Substitutions in a minibinder against a Photobacterium PqqD family chaperone

The target is an HPr-rel-A system PqqD family peptide chaperone from Photobacterium, possibly a single domain of it. All structures and binding outcomes here are computational predictions, and none is measured.

Target sequence: MKDKRPERIELNGKFSIIHCTFKHQSRSVIYSPFTSESMLCDISVVELLERLSHADCMTGEVDSYVKKRPESALGVIKELLSMQILLPAKD

Starting binder, 91 residues: MVKIITEGLEVGDREVYVQVILKGDEIRVFVFLFKEDGYSKMKVIMESSNEEEVFEKLEKVAENLKDPELRREYLKLLKVLREKLEELMKQ

Predicted structure:
Amino acid sequence: MKDKRPERIELNGKFSIIHCTFKHQSRSVIYSPFTSESMLCDISVVELLERLSHADCMTGEVDSYVKKRPESALGVIKELLSMQILLPAKD
Amino acid sequence: MVKIITEGLEVGDREVYVQVILKGDEIRVFVFLFKEDGYSKMKVIMESSNEEEVFEKLEKVAENLKDPELRREYLKLLKVLREKLEELMKQ
């Protein structure tokens, strides 16, 4: 339990997708202004962040993304939490 | 305010992405190198308030690119990045 992904997740409201993400073909580079870290990733990650910015249930969107990409998505979500682009949400 | 320039290139199955972050007078750069036979997590981080020092270090990264075509395209990419950074610094 203690080292597991938060049960509820939300997009950090201070994160600007327009300013902090770069898309090129199948890749994206995402910068975190909160931790000053950057990540090279699949373009689907920025697409997820875009969906989260309009989502009624952000945890549901994250769960769906993980289900579609079971071998890679958990690492991506963990990294986004570490970069404070995703945050644990209140229960 | 953080200002960000990201550029990417592909030569065959090789990819390079360079992200330049300007925060105040500090310049931070990430270089992401991707190889066909596996995902490279090699990222070169440079920080300096001296633009000349930053681009000297970025040019030294070219010495690690053994493919001559990749090296040439990377150096062209650096020229574009420098021009864009200098434009941002004058705003």

The binder lays its strands against those of the target. On its first strand, I4 contacts target C20 and Y31, and T6 contacts target F22 and V29. The second carries E15, Y17, Q19 and I21, running from target R27 to Y31. From the third, R28, F30 and F32 meet the target stretch from S36 to L40, as does K43 from a loop. Every substitution is in the binder, and each variant is built on and compared with the template, the best design so far.

The first variant is E10R/K43R. E10 grazes target H24 and Q25, while K43 forms a salt bridge with target E37 and a hydrogen bond to the target S38 backbone. It scores far below the template. R43 holds no lasting contact and R10 sits near the positive target R27, so lost bonds and repulsion may both contribute.

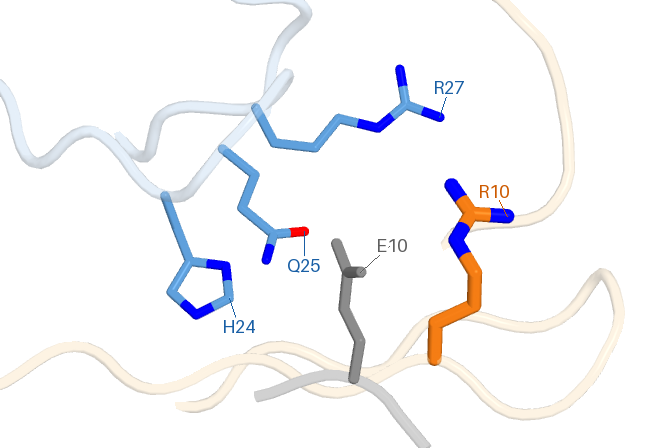
E10R beside target H24, Q25 and R27, with the old side chain gray, the new one orange and target residues blue. Here and below, any dashes link polar atoms that lie close in one sampled model; a bond that most other predictions lack is treated as absent in the text.

Q19D/F34Q changes a glutamine that touches target V29 and hydrogen-bonds to target S38, and a loop residue that brushes target R27. The pair scores far below the template. D19 keeps both partners, but binder R28 and K43 lose their bonds to the target backbone. Burying a charge beside a valine may be costly.

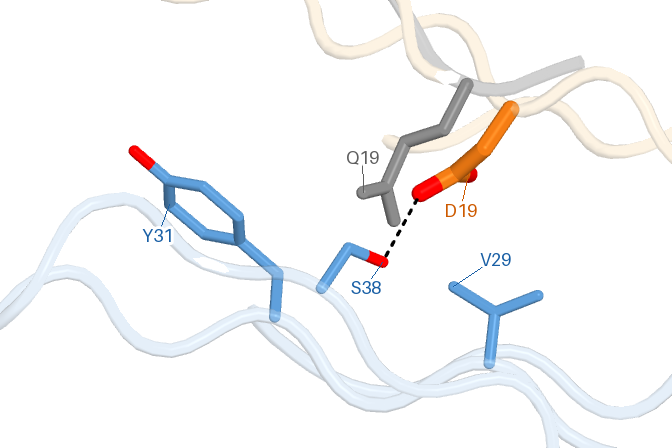
Q19D with target V29, Y31 and S38.

In G8S/F30Y, the glycine lies at the edge of target F22 and H24, and F30 rests on target E37 and S38. This scores below the template. S8 hydrogen-bonds to target H24 and Y30 to the backbone of target S36 and S38, yet the K43 salt bridge disappears. The new bonds may not repay the water stripped from these hydroxyls.

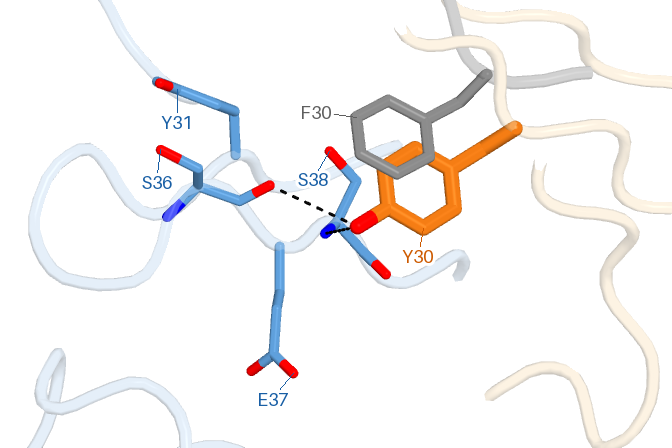
F30Y with target Y31, S36, E37 and S38.

E7N/G8A/Y17F alters two residues marginally near target F22, plus the tyrosine spread across target F22, H24, R27, V29 and L40. It scores level with the template. A8 meets target F22 and H24, and F17 keeps all the tyrosine's partners, suggesting that the ring matters more than the hydroxyl.

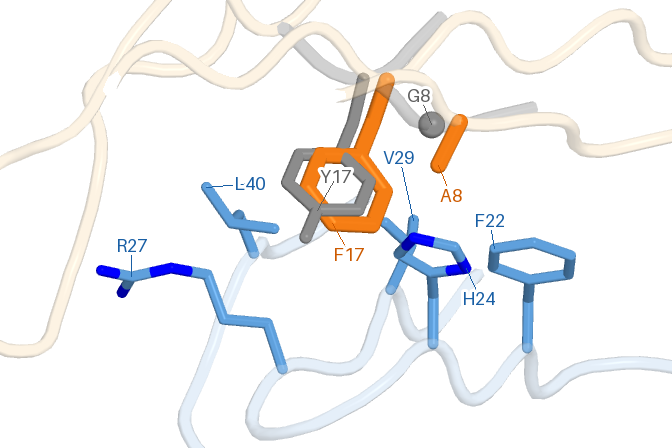
Y17F and G8A with target F22, H24, R27, V29 and L40.

E7F/G8L/R28N changes the same peripheral pair and an arginine bonded to the target S36 backbone. The result falls below the template. L8 reaches target H24, but neither F7 nor N28 engages the target. Asparagine is probably too short to replace the arginine.

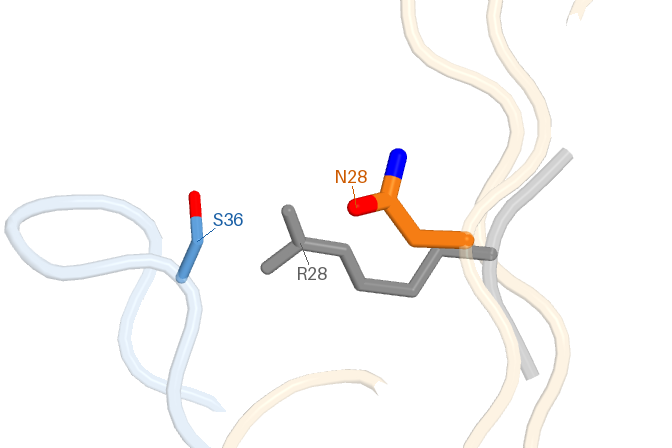
R28N beside target S36.

E10I/Q19N replaces the glutamate near target H24 and Q25 and shortens the side chain bonded to target S38. It scores far below the template. N19 retains that bond, but binder T6 and Y17 both come off target F22. A shorter amide may hold its partner only by disturbing nearby packing.

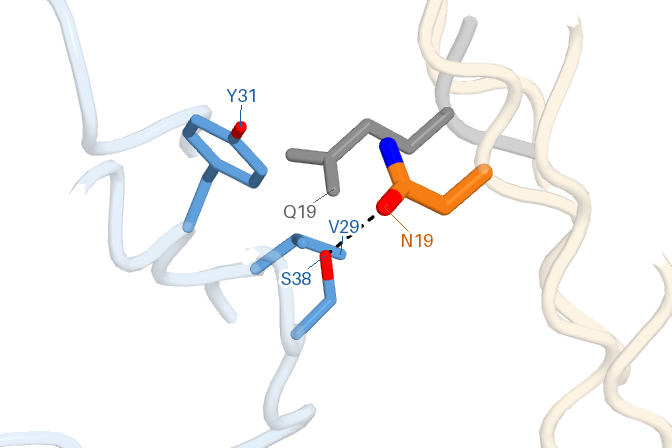
Q19N with target V29, Y31 and S38.

G8A/Q19E adds a methyl near target F22 and H24 and puts a charge on the contact with target V29 and S38. This variant lands far below the template, and no reliable bound arrangement emerges. Since G8A was tolerated earlier, the glutamate, which has glutamine's length but cannot donate a hydrogen bond, is the likelier cause.

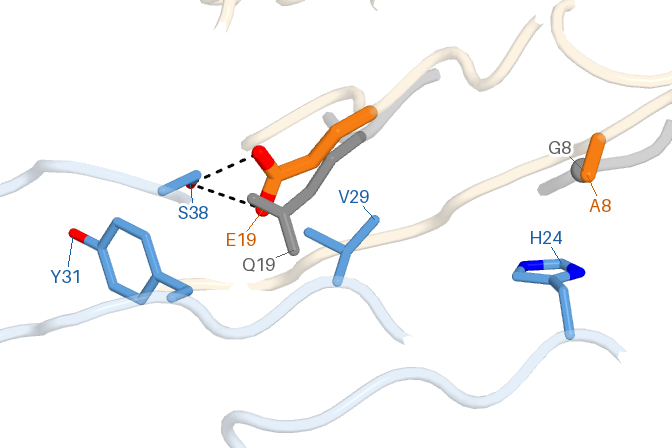
Q19E and G8A with target H24, V29, Y31 and S38.

I4M/T6N/Y39R changes the first-strand contacts with target C20, Y31, F22 and V29, and a loop tyrosine with no regular partner. It scores about even with the template. M4 keeps the isoleucine's partners, N6 keeps only target F22, and R39 stays free. The first strand seems to allow some variety.

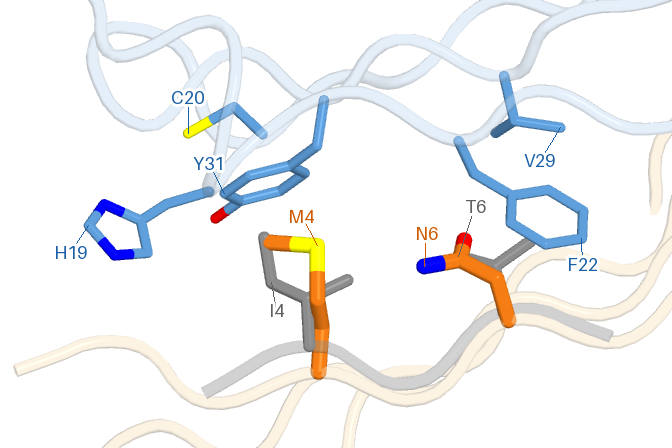
I4M and T6N with target H19, C20, F22, V29 and Y31.

E10I/F32L pairs the substitution near target H24 and Q25 with one at the ring covering target V29, S38, M39 and L40. It ties, roughly, with the template. L32 retains only target L40, while I10 settles against target H24 and Q25, so gains may offset losses. The tolerance of E10I here also points to Q19N for the earlier drop.

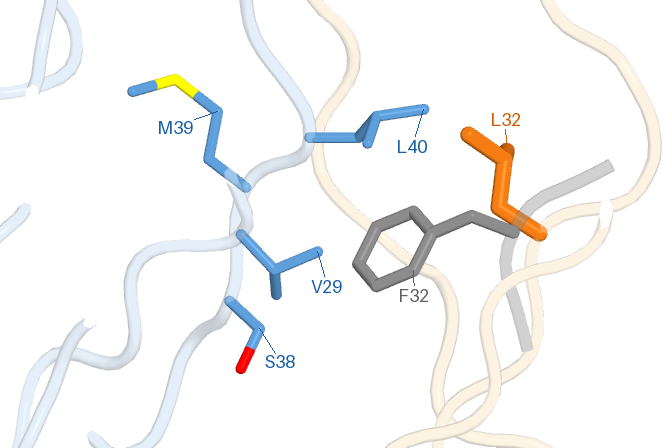
F32L with target V29, S38, M39 and L40.

E10R/Y17W/F30V changes the edge glutamate, the tyrosine spanning target F22 to L40, and the ring on target E37 and S38. It scores below the template. R10 again approaches target R27, W17 misses target F22, and V30 hardly reaches target S38. Any of these could be responsible.

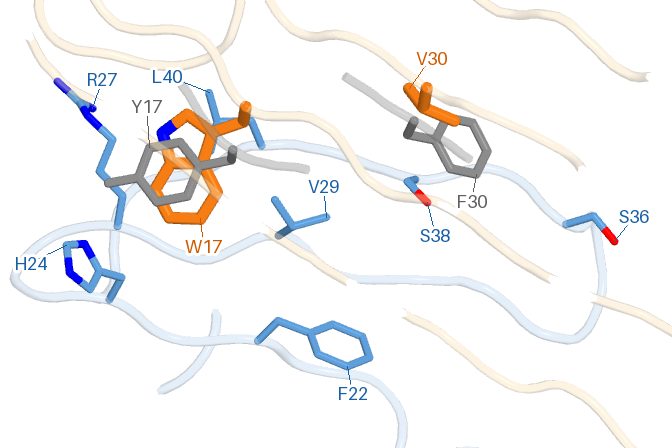
Y17W and F30V with target F22, H24, R27, V29, S36, S38 and L40.

E7Y/Q19T/R28N replaces a residue skimming target F22 and the hydrogen-bond partners of target S38 and S36. The combination ranks below the template. Y7 finds no partner, T19 touches only target V29, and N28 just brushes target Y31. The missing hydrogen bonds are a plausible cost.

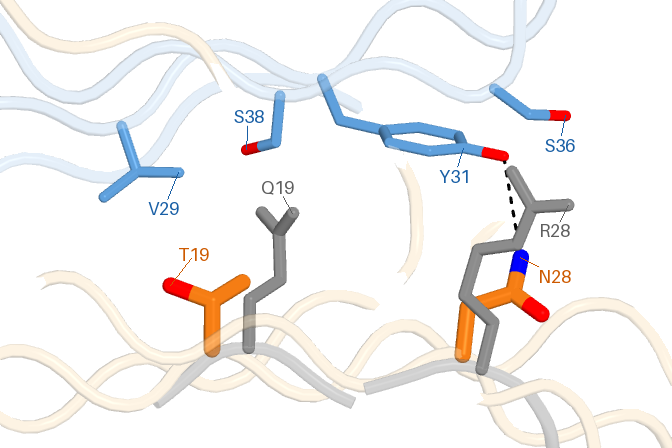
Q19T and R28N with target V29, Y31, S36 and S38.

E15Y/I21F/F32V changes the salt-bridge partner of target R27, a contact with target Y31, and the ring over target V29 and S38 to L40. It scores below the template, and the binder shifts. Y15 lies against target R27 and L40, F21 stays on target Y31, and V32 keeps only target L40. The added rings apparently do not make up for the lost charge pair and coverage.

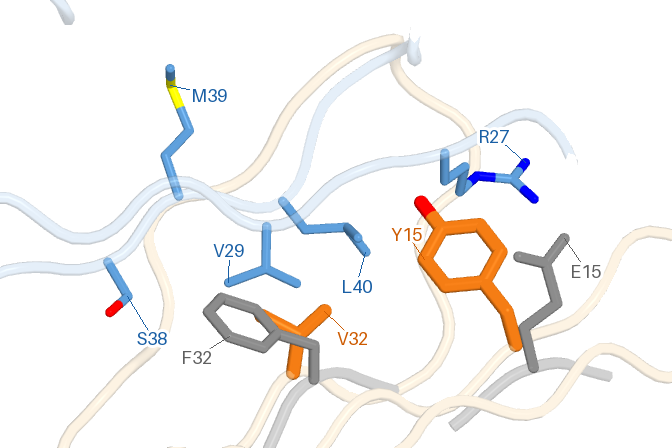
F32V and E15Y with target R27, V29, S38, M39 and L40.

R28F/F30L replaces the neighbors that meet target S36, E37 and S38. This too scores below the template. F28 has no stable contact, L30 only skims target S38, and binder K43 loses its bonds. The patch probably suits a long polar side chain beside a flat ring.

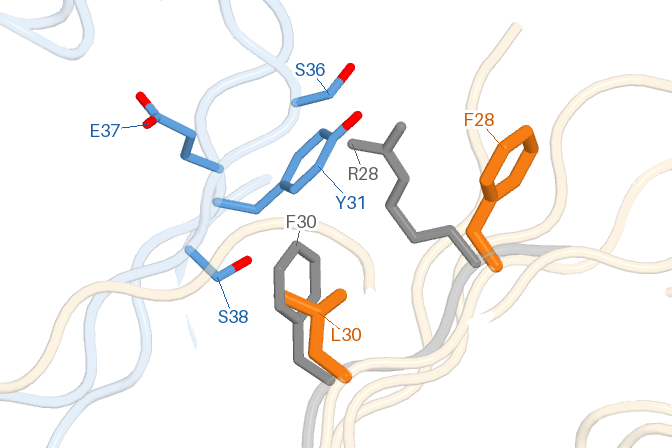
F30L and R28F with target Y31, S36, E37 and S38.

T6F/Y17V enlarges one residue and shrinks another, both in contact with target F22 and V29. The variant scores far below the template, with no dependable placement of the binder. Crowding at position 6 or loss of the broad ring at 17 could explain it.

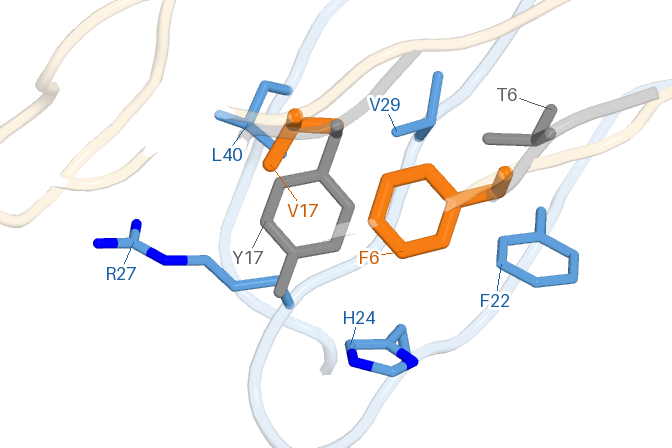
Y17V and T6F with target F22, H24, R27, V29 and L40.

G8P/S40V changes the glycine bordering target F22 and H24 and a fourth-strand serine with no consistent contact. It scores above the template and replaces it. P8 lies against both target rings, and V40 pairs its backbone with target L40. Binder R28 now bonds to target Y31 and S36, and binder K41 forms a salt bridge with target E79, while K43 lets go. Proline offers a compact nonpolar surface and valine favors a strand, so either may help.

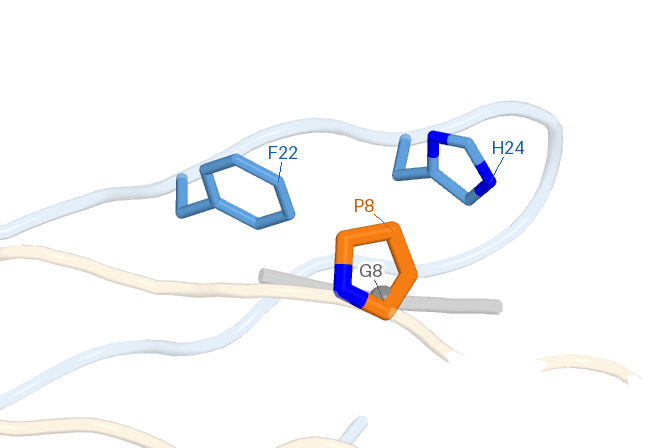
G8P with target F22 and H24.

K41R/M42R follows on that fourth strand. K41 forms salt bridges with target E37 and E79, bonds to target S82 and touches target M83, while M42 pairs its backbone with target S38. The variant scores above the template and is carried forward. The partners are essentially unchanged, so contacts do not explain the gain, though arginine's broad charged group may span the glutamates better.

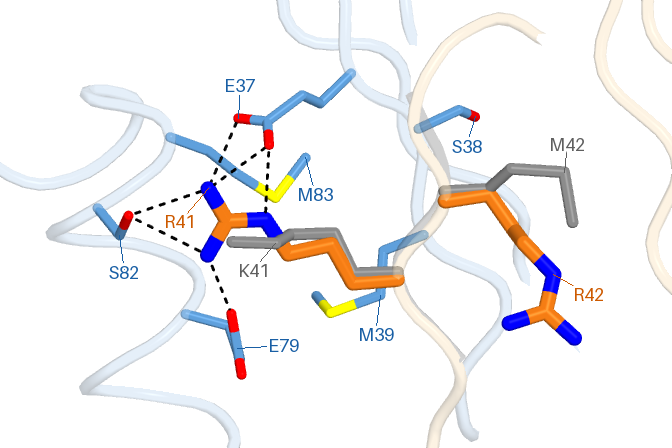
K41R and M42R with target E37, S38, M39, E79, S82 and M83.

I4T/Y39L changes the contact with target C20 and Y31, and a tyrosine now nestled among target M39, C41, G75, V76 and E79. It comes in below the template. T4 gains bonds to the target H19 backbone but leaves target C20, and L39 loses target C41 and G75. Leucine probably fills this site less well.

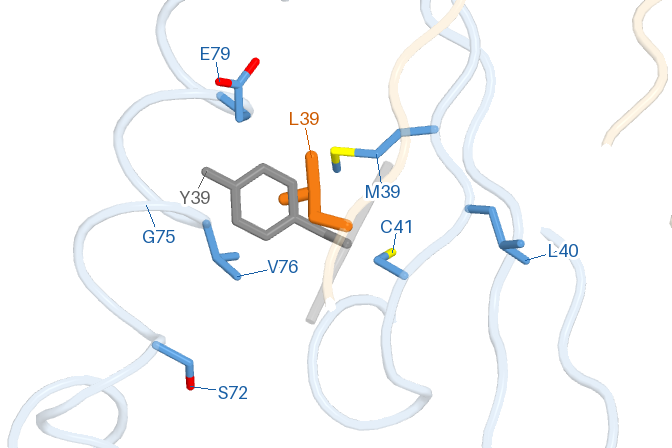
Y39L with target M39, L40, C41, S72, G75, V76 and E79.

V2P/K23E/N64S alters a valine grazing target Y31 and two residues without steady partners. It scores on a par with the template. P2 meets target C20, Y31 and P33, and S64 remains uninvolved. E23 bonds to target Y31 as binder R28 loses that bond, which may be an even trade.

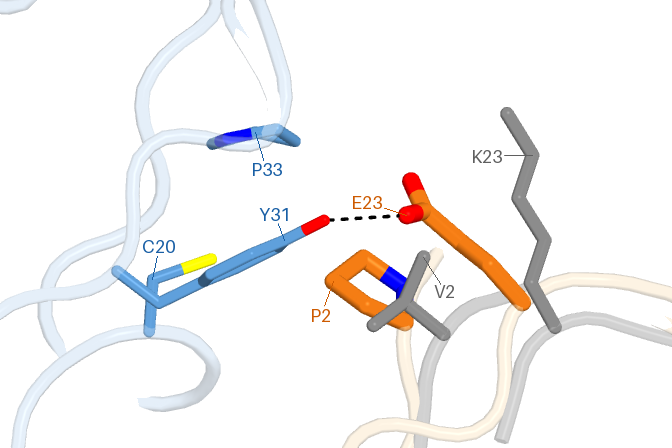
V2P and K23E with target C20, Y31 and P33.

In E10I/F34W/V44P, E10 now hydrogen-bonds to target H24, F34 has no persistent contact, and V44 lies just within reach of target S36. This scores above the template and is kept. W34 covers target R27, L40 and C41, while I10 and P44 touch the target only lightly. The large indole is the likeliest contributor, although it is not tested alone.

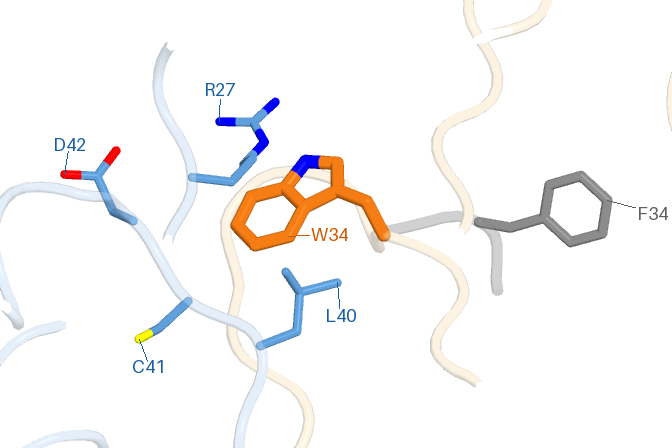
F34W with target R27, L40, C41 and D42, with the old binder laid onto the new pose.

This last template is the best design overall. It carries G8P, E10I, F34W, S40V, K41R, M42R and V44P, scores far above the start, and has a confidently predicted interface.

Final binder: MVKIITEPLIVGDREVYVQVILKGDEIRVFVFLWKEDGYVRRKPIMESSNEEEVFEKLEKVAENLKDPELRREYLKLLKVLREKLEELMKQ

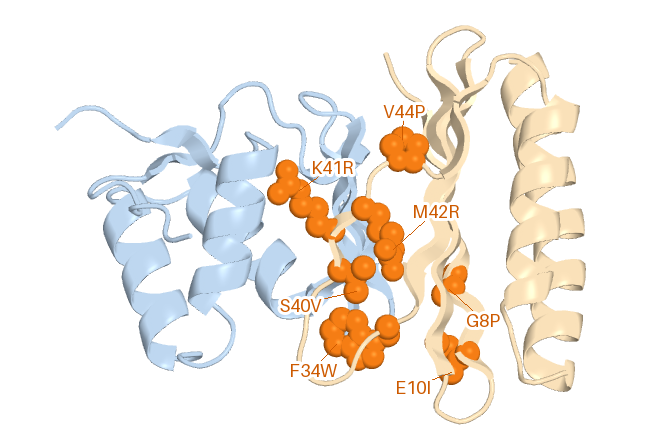
The final complex, with the target pale blue, the binder pale orange and side chains that differ from the start as orange spheres.

The predictions favor broad nonpolar coverage of the target's strands, although the evidence comes from combined substitutions. That means tyrosine or phenylalanine at binder position 17 over target F22, V29 and L40, phenylalanine at 30, a sizable hydrophobic residue at 32, and tryptophan at 34. A compact proline at 8 suits target F22 and H24. Along the other edge, they favor backbone pairing through positions 40 and 42, tyrosine at 39 against the target helix, and arginine at 41 between target E37 and E79.

The favored polar contacts are Q19 with target S38, R28 with target S36 and Y31, and E15 with target R27. Glutamine 19 looks especially sensitive, since every variant replacing it scores lower. The predictions also argue against positive charge at position 10 near target R27, smaller residues at 30, and a bulky residue at 6 combined with a small one at 17.